# Side-chain swaps in a nanobody against Trichinella ENY2

The target is the transcription and mRNA export factor ENY2 from Trichinella: MSNRITDNIEKRLIETGERERLTELLRSLLRSSNWAEKVREECLKIIQRDGIDGITVETVVTEILPTARRLVPESIKRQLLEQLQQFCEEETE

The starting nanobody, numbered sequentially along its chain, is: QVQLQESGGGLVQAGGSLRLSCAASGSTSNILFMGWYRQAPGKEREFVAGILSNGNLFYADSVKGRFTISRDNAKNTVYLQMNSLKPEDTAVYYCAVLVLDLDVGPGIKVSINQYWGQGTQVTVSS

Structure prediction before any mutation:
């Protein structure tokens, strides 16, 4: 029932270039953090736990994806949400 | 993409030694694991030895005490020193590398890519 409003906002994000700008901001913030190192450390833990012989690439990826998302620093999430909220306010005016 | 270049195989008498090397090039910044597998004719490929990027070492029981794995991080090269070789060590030896790929687009995507060398023959005569 709010799908029309969110569809319009998503279209505006793409048309204005804001989606691309926020994506680049996320990349930059993650690159300047230790996020990738933490994700790599979690991958190594899975490999060590399950053993080299018994593990498949697919099982490591399936387990690590939610962990990688959870490891995004809260400050980065908050910064992106604040800018998205500002965009939504500007578009309704 | 990662390219692997193996070397060091050959023919050796039982009790002899060989040293295999495998150099990784290309997109190597997030290597998780480098190691060696082998496949004898009519048998399944089996793990031999490996090293995780944190330095932890693994050996198959059949090679412990005889084989030593090491790595030169500056060259992204793994070595397998094989001593006290036996005829049952005869196989094609394959280098394997696991690489973590993190892609940040509108969301986060994670993949692990596995790369194999073309193999190098080790033959141990009695």
């Amino acid at each position: 029932m709010s799908n029309r409003i969110t569809d319009n906002i998503e279209k505006r994000l793409i048309e204005t270039g804001e989606r691309e700008r926020l994506t680049e901001l996320l990349r930059s913030l993650l690159r300047s953090s230790n996020w990738a190192e933490k994700v790599r450390e979690e991958c190594l833990k899975i490999i060590q736990r399950d053993g080299i012989d018994g593990i498949t690439v697919e099982t490591v990826v399936t387990e690590i994806l939610p962990t990688a998302r959870r490891l995004v620093p809260e400050s980065i999430k908050r910064q992106l949400l604040e800018q998205l909220q500002q965009f939504c306010e500007e578009e309704t005016e | 993409q990662v390219q692997l270049q193996e070397s060091g195989g050959g023919l050796v008498q039982a009790g002899g030694s060989l040293r295999l090397s495998c150099a990784a090039s290309g997109s190597t910044s997030n290597i998780l694991f480098m190691g060696w597998y082998r496949q004898a004719p009519g048998k399944e490929r089996e793990f031999v030895a490996g090293i995780l990027s944190n330095g932890n070492l693994f050996y198959a029981d059949s090679v412990k005490g005889r084989f030593t794995i090491s790595r030169d991080n500056a060259k992204n090269t793994v070595y397998l020193q094989m001593n006290s070789l036996k005829p049952e060590d005869t196989a094609v030896y394959y280098c394997a590398v696991l690489v973590l790929d993190l892609d940040v687009g509108p969301g986060i995507k994670v993949s692990i890519n596995q790369y194999w060398g073309q193999g190098t023959q080790v033959t141990v005569s009695s």

Every structure and every effect on binding described here comes from computer prediction, not from measurement.

## CDR3 and CDR1 near the target's V61, R69 and R40

The first swap is S111A, in the binder's CDR3, where the serine only grazes the target's V61. It is predicted to be neutral for binding compared with the template, meaning the best design so far. Alanine makes the same light contact, which suggests the serine's hydroxyl adds little here. The template stays unchanged.

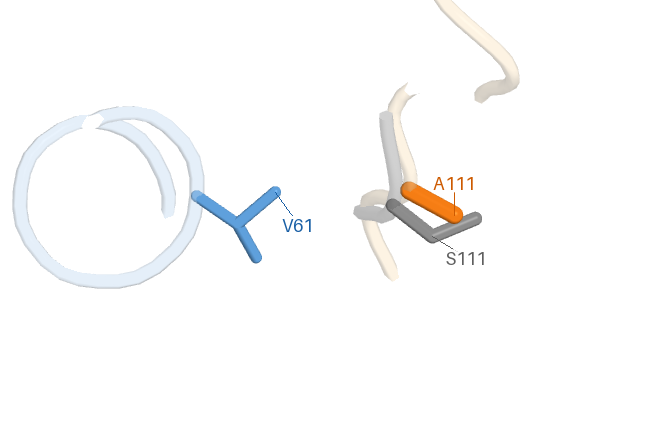
S111A beside the target's V61, with the old side chain in gray, the new one in orange and target residues in blue. Each close-up shows one of several predicted models, with close polar atoms joined by dashes; the description keeps to bonds found in a majority of the models.

G107S adds a side chain to a CDR3 glycine that has no consistent contact with the target. Predicted binding is on par with the template. The serine brushes the target's R69, and the backbone of the binder's I108 gains a hydrogen bond to that arginine. There seems to be room for a small side chain, but the extra bond brings no clear benefit, so glycine stays.

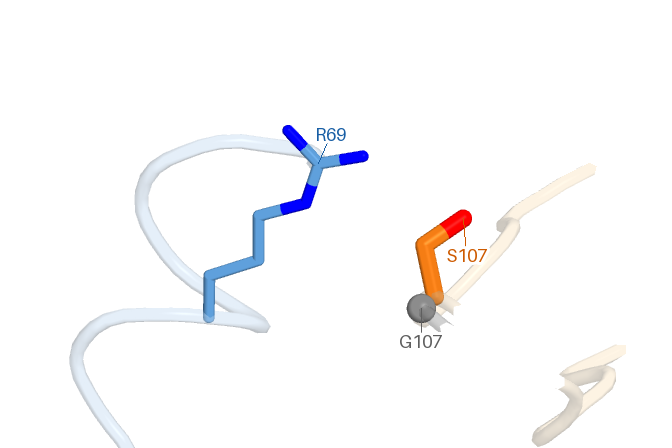
G107S with the target's R69.

In CDR1, N30G removes an asparagine that lightly touches the target's R40. The swap seems not to matter for predicted binding. Glycine loses the contact, which was probably too marginal to contribute much, and the template keeps N30.

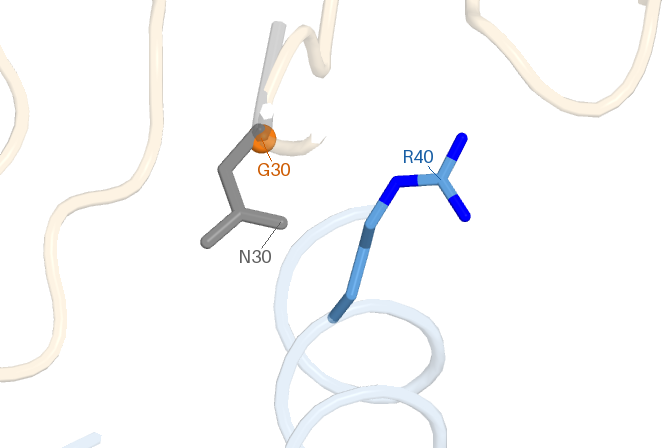
N30G with the target's R40.

## Loop residues facing the target's L44 and R19

N54K changes a CDR2 asparagine that rests against the target's L44. It likely makes the nanobody a looser binder than the template, and is dropped. The variant has no reliably modelled pose, so its contacts cannot be read. One possibility is that a long, charged lysine fits poorly where a compact, neutral amide lay against a leucine.

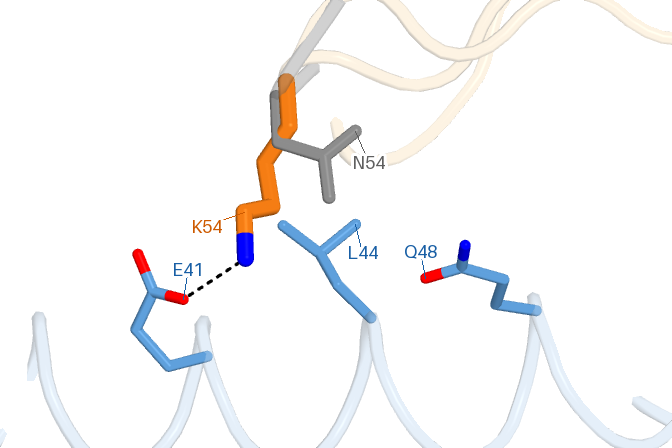
N54K with the target's E41, L44 and Q48.

P106G replaces a CDR3 proline that leans on the target's R19. This variant is expected to lose affinity, and it too lacks a dependable pose. Proline restricts the backbone while glycine frees it, so the swap may loosen the loop as well as remove the ring that met R19. Proline stays.

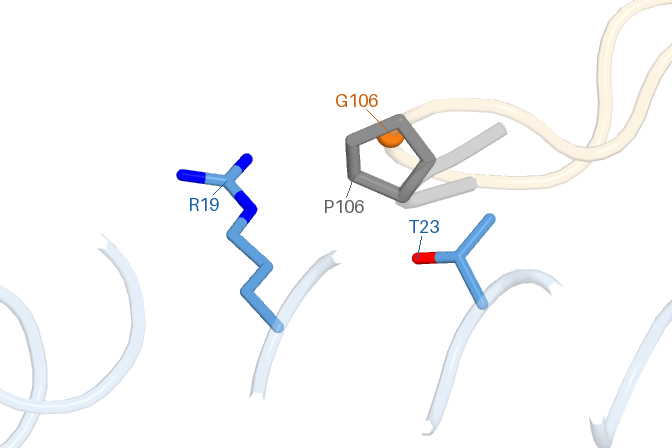
P106G with the target's R19 and T23.

## Around the target's I52, and positions without contact

The binder's F33, in CDR1, sits against the target's I52. F33Y adds a hydroxyl to its ring and is predicted to be neutral for binding. Tyrosine keeps the contact with I52, apparently offering the same nonpolar surface, and the template is unchanged.

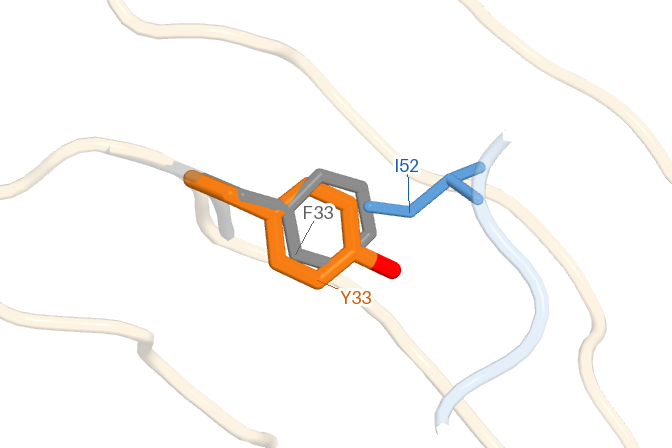
F33Y with the target's I52.

L57T alters a CDR2 leucine that makes no lasting contact with the target. Computed binding matches that of the template. Threonine does not engage the target either, although the binder's neighboring F58 now lies against the target's Q48. That adjustment yields no evident gain, and leucine stays.

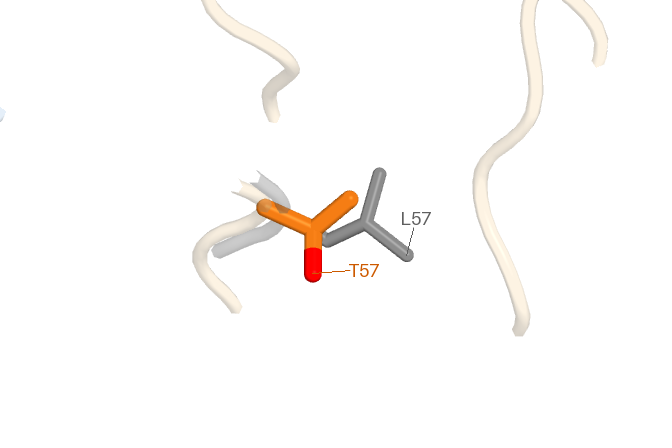
L57T, with no target residue close enough to be drawn.

N113F puts an aromatic ring in place of a CDR3 asparagine that also has no regular contact with the target. The swap seems to help predicted binding, and this variant becomes the template. The phenylalanine itself still makes no steady contact, but over in CDR2 the binder's N54 gains a hydrogen bond to the target's Q48. The ring might help settle CDR3 against the nanobody's own body, though the contacts do not show how the benefit arises.

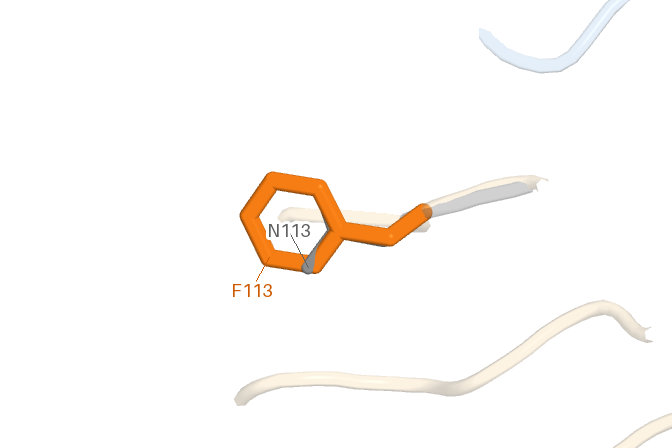
N113F, with no target residue near enough to appear.

In this template, F58 of CDR2 only skims the target's Q48 and I52. F58L likely makes the binder neither tighter nor looser. Leucine retains a faint contact with I52, so a smaller nonpolar side chain appears sufficient in this setting. Phenylalanine is retained.

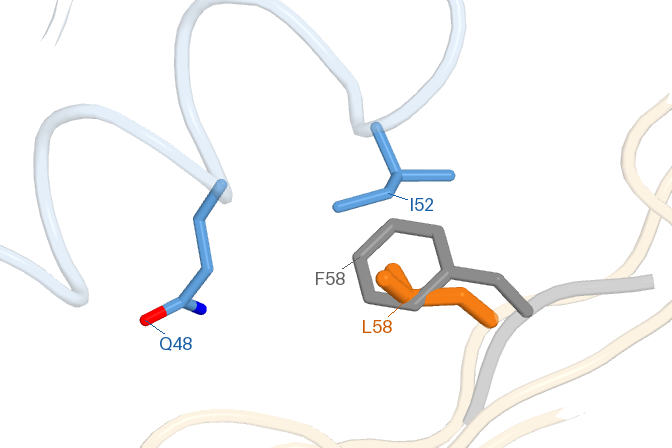
F58L with the target's Q48 and I52.

## The target's helix from R40 to Q48

The binder's L32, in CDR1, nestles against the target's R40, C43, L44 and I47, which line one face of a helix. L32N substitutes a polar side chain of similar size. The variant is expected to lose a great deal of affinity and is discarded. No trustworthy pose emerges, but a plausible reason is that the amide would give up its water to sit on a mostly nonpolar patch with few hydrogen-bonding partners.

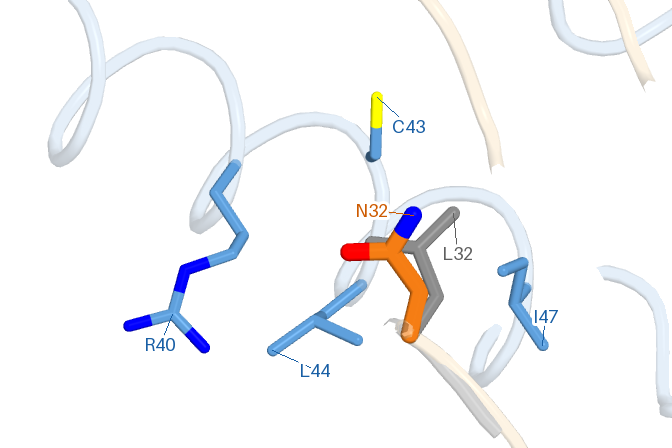
L32N laid onto the earlier design's pose, with the target's R40, C43, L44 and I47.

L32Y tries a large aromatic side chain at the same spot, again in place of the leucine that meets that helix face. It is predicted to be strongly detrimental to binding, and the pose is again uncertain. Tyrosine offers plenty of nonpolar surface, but its rigid, hydroxyl-tipped ring may be too long for the space. Together, the two variants suggest that this site needs both leucine's greasiness and its moderate size. L32 stays.

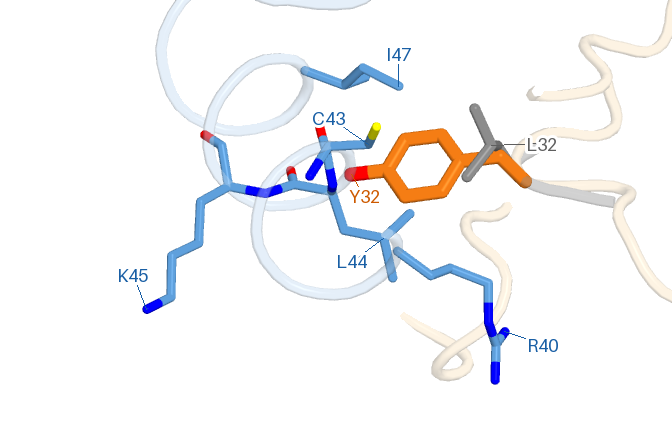
L32Y laid onto the earlier design's pose, with the target's R40, C43, L44, K45 and I47.

S53L replaces a CDR2 serine that hydrogen-bonds to the target's R40. Predicted binding is worse than the template's. The leucine lies against the target's L44, and the binder's N30 picks up a hydrogen bond to R40 instead. These new contacts apparently fail to make up for a small hydroxyl well placed beside the arginine, so serine is kept.

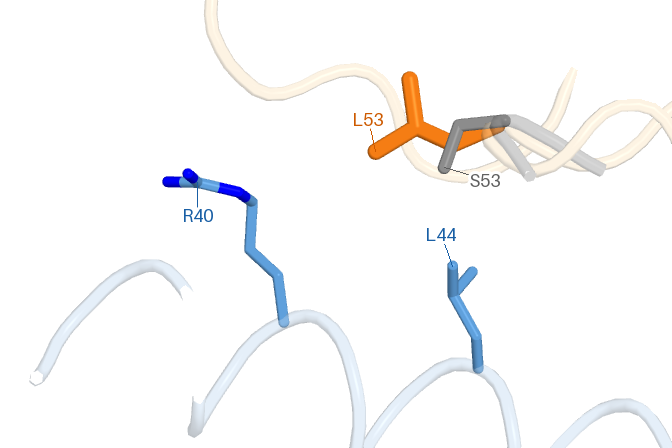
S53L with the target's R40 and L44.

Further along CDR2, N56 forms a hydrogen bond with the target's Q48. N56H seems to help binding in the prediction, and it joins N113F in the template. Histidine preserves the hydrogen bond and also lays its ring against Q48, while the binder's F58 settles against the target's I47 and G51. The likely advantage is that histidine adds contact surface without giving up the polar interaction, with the closer fit of F58 perhaps contributing.

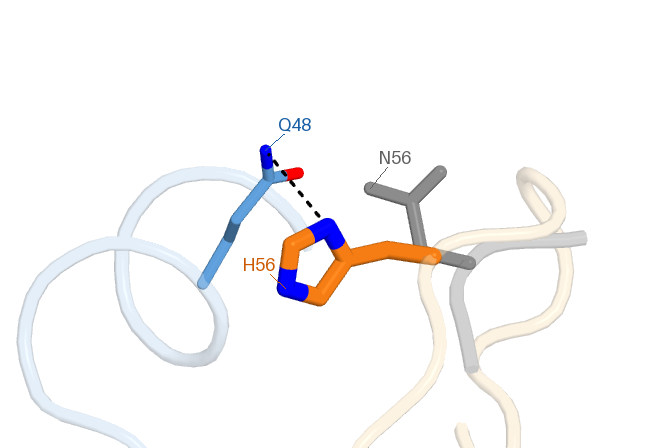
N56H with the target's Q48.

## The target's I52 and the surface around W35

L98N changes a CDR3 leucine that only brushes the target's I52 and V57. It likely makes the nanobody a much looser binder than the template, and is set aside. The asparagine has no stable contact with the target, and the whole pose shifts. The binder's L32 and F58 both lose the target's I47, and the framework residue F47 loses the target's D53. Leucine may therefore act as a nonpolar support for the surrounding interface, a role its light contacts would not reveal.

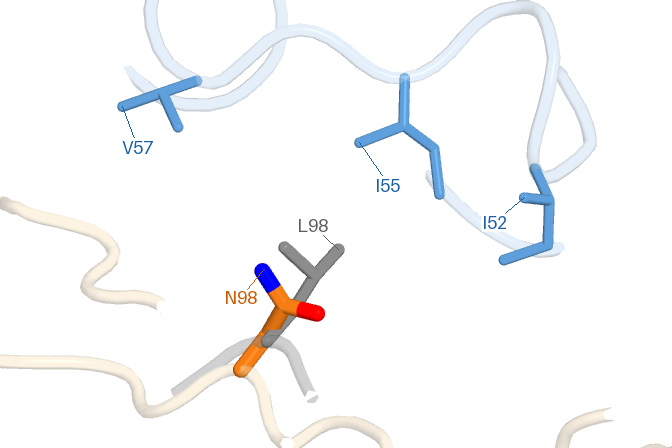
L98N with the target's I52, I55 and V57.

F33I returns to the CDR1 ring that sits against the target's I52, this time substituting a branched aliphatic side chain. The variant is expected to keep the template's affinity. Isoleucine still meets I52, although the binder's F47 again loses the target's D53, here at no clear cost. With phenylalanine, tyrosine and isoleucine all faring alike, position 33 seems to need nonpolar surface more than a particular shape. F33 remains.

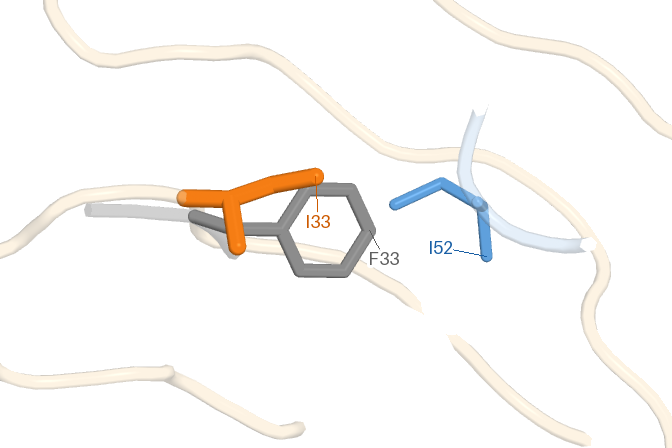
F33I with the target's I52.

In CDR3, I108 fits against the target's W35 and R69. I108Y is predicted to be detrimental to binding. Tyrosine keeps R69 and reaches the target's V72 but loses W35, while the binder's D103 gains a salt bridge to the target's R27. The longer ring probably cannot take isoleucine's place beside the tryptophan, and the new contacts do not appear to compensate. Isoleucine stays.

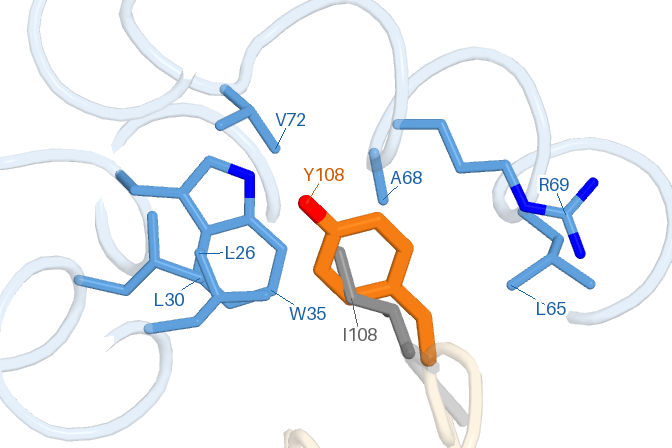
I108Y with the target's L26, L30, W35, L65, A68, R69 and V72.

F58Y adds a hydroxyl to the CDR2 ring that, with H56 in place, lies against the target's I47, G51 and I52. Predicted binding is far worse than the template's, and the swap is not kept. Tyrosine holds on to I52 alone, and the binder's H56 loses its hydrogen bond to the target's Q48. The hydroxyl may find no room near I47 and G51, displacing the ring and disturbing H56. The earlier tolerance of leucine is consistent with a site that accepts a smaller nonpolar group but resists a longer, polar-tipped one, although that swap was made before H56 was present.

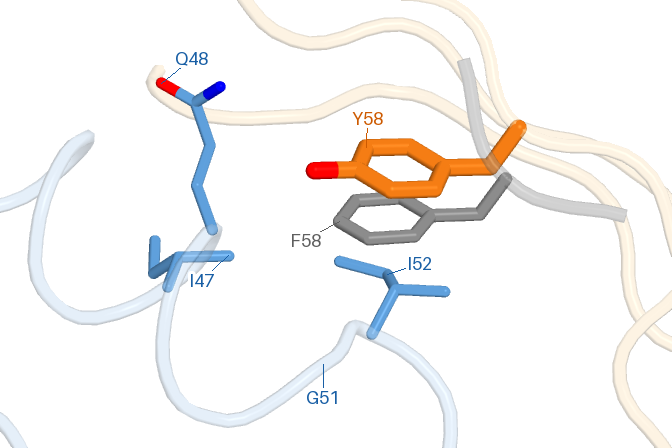
F58Y with the target's I47, Q48, G51 and I52.

## What ENY2 wants from a binder

The best design overall carries N113F and N56H. It is predicted to bind far better than the starting nanobody, with moderate confidence in the modelled interface.

Its sequence is: QVQLQESGGGLVQAGGSLRLSCAASGSTSNILFMGWYRQAPGKEREFVAGILSNGHLFYADSVKGRFTISRDNAKNTVYLQMNSLKPEDTAVYYCAVLVLDLDVGPGIKVSIFQYWGQGTQVTVSS

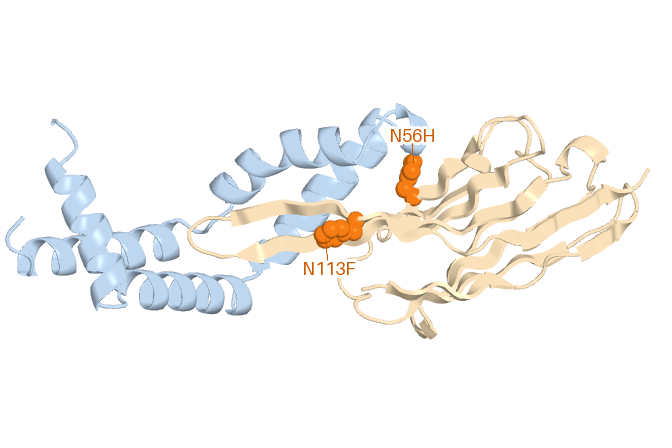
The whole final complex, with the target in pale blue, the binder in pale orange and the side chains that differ from the start as orange spheres.

The predictions favor a largely nonpolar interface built from side chains of the right size. The binder's L32 covers the target's R40, C43, L44 and I47, with L52 alongside. Around the target's I52 sit the binder's F33, F47 and F58. Position 33 accepts aromatic or aliphatic residues, while phenylalanine is preferred to tyrosine at 58.

CDR3 extends this surface. Its L100, L102 and V104 run from the target's C43 past W35 to L26 and R27, while V110 and I112 cover the target's helix from V57 to L65. These contacts persist from the starting design but were never varied. Among the CDR3 positions that were, the predictions favor isoleucine at 108 against the target's W35, along with leucine at 98, proline at 106 and phenylalanine at 113, which seem to matter despite little or no direct contact in the final model.

In CDR2, the predictions favor neutral hydrogen-bonding side chains: serine at 53 near the target's R40, and asparagine at 54 and histidine at 56 for the target's Q48. They argue against asparagine at 32 or 98, tyrosine at 32, 58 or 108, leucine at 53, lysine at 54 and glycine at 106. The binder's positions 30, 57, 107 and 111 tolerate the swaps tried, with no clear predicted gain.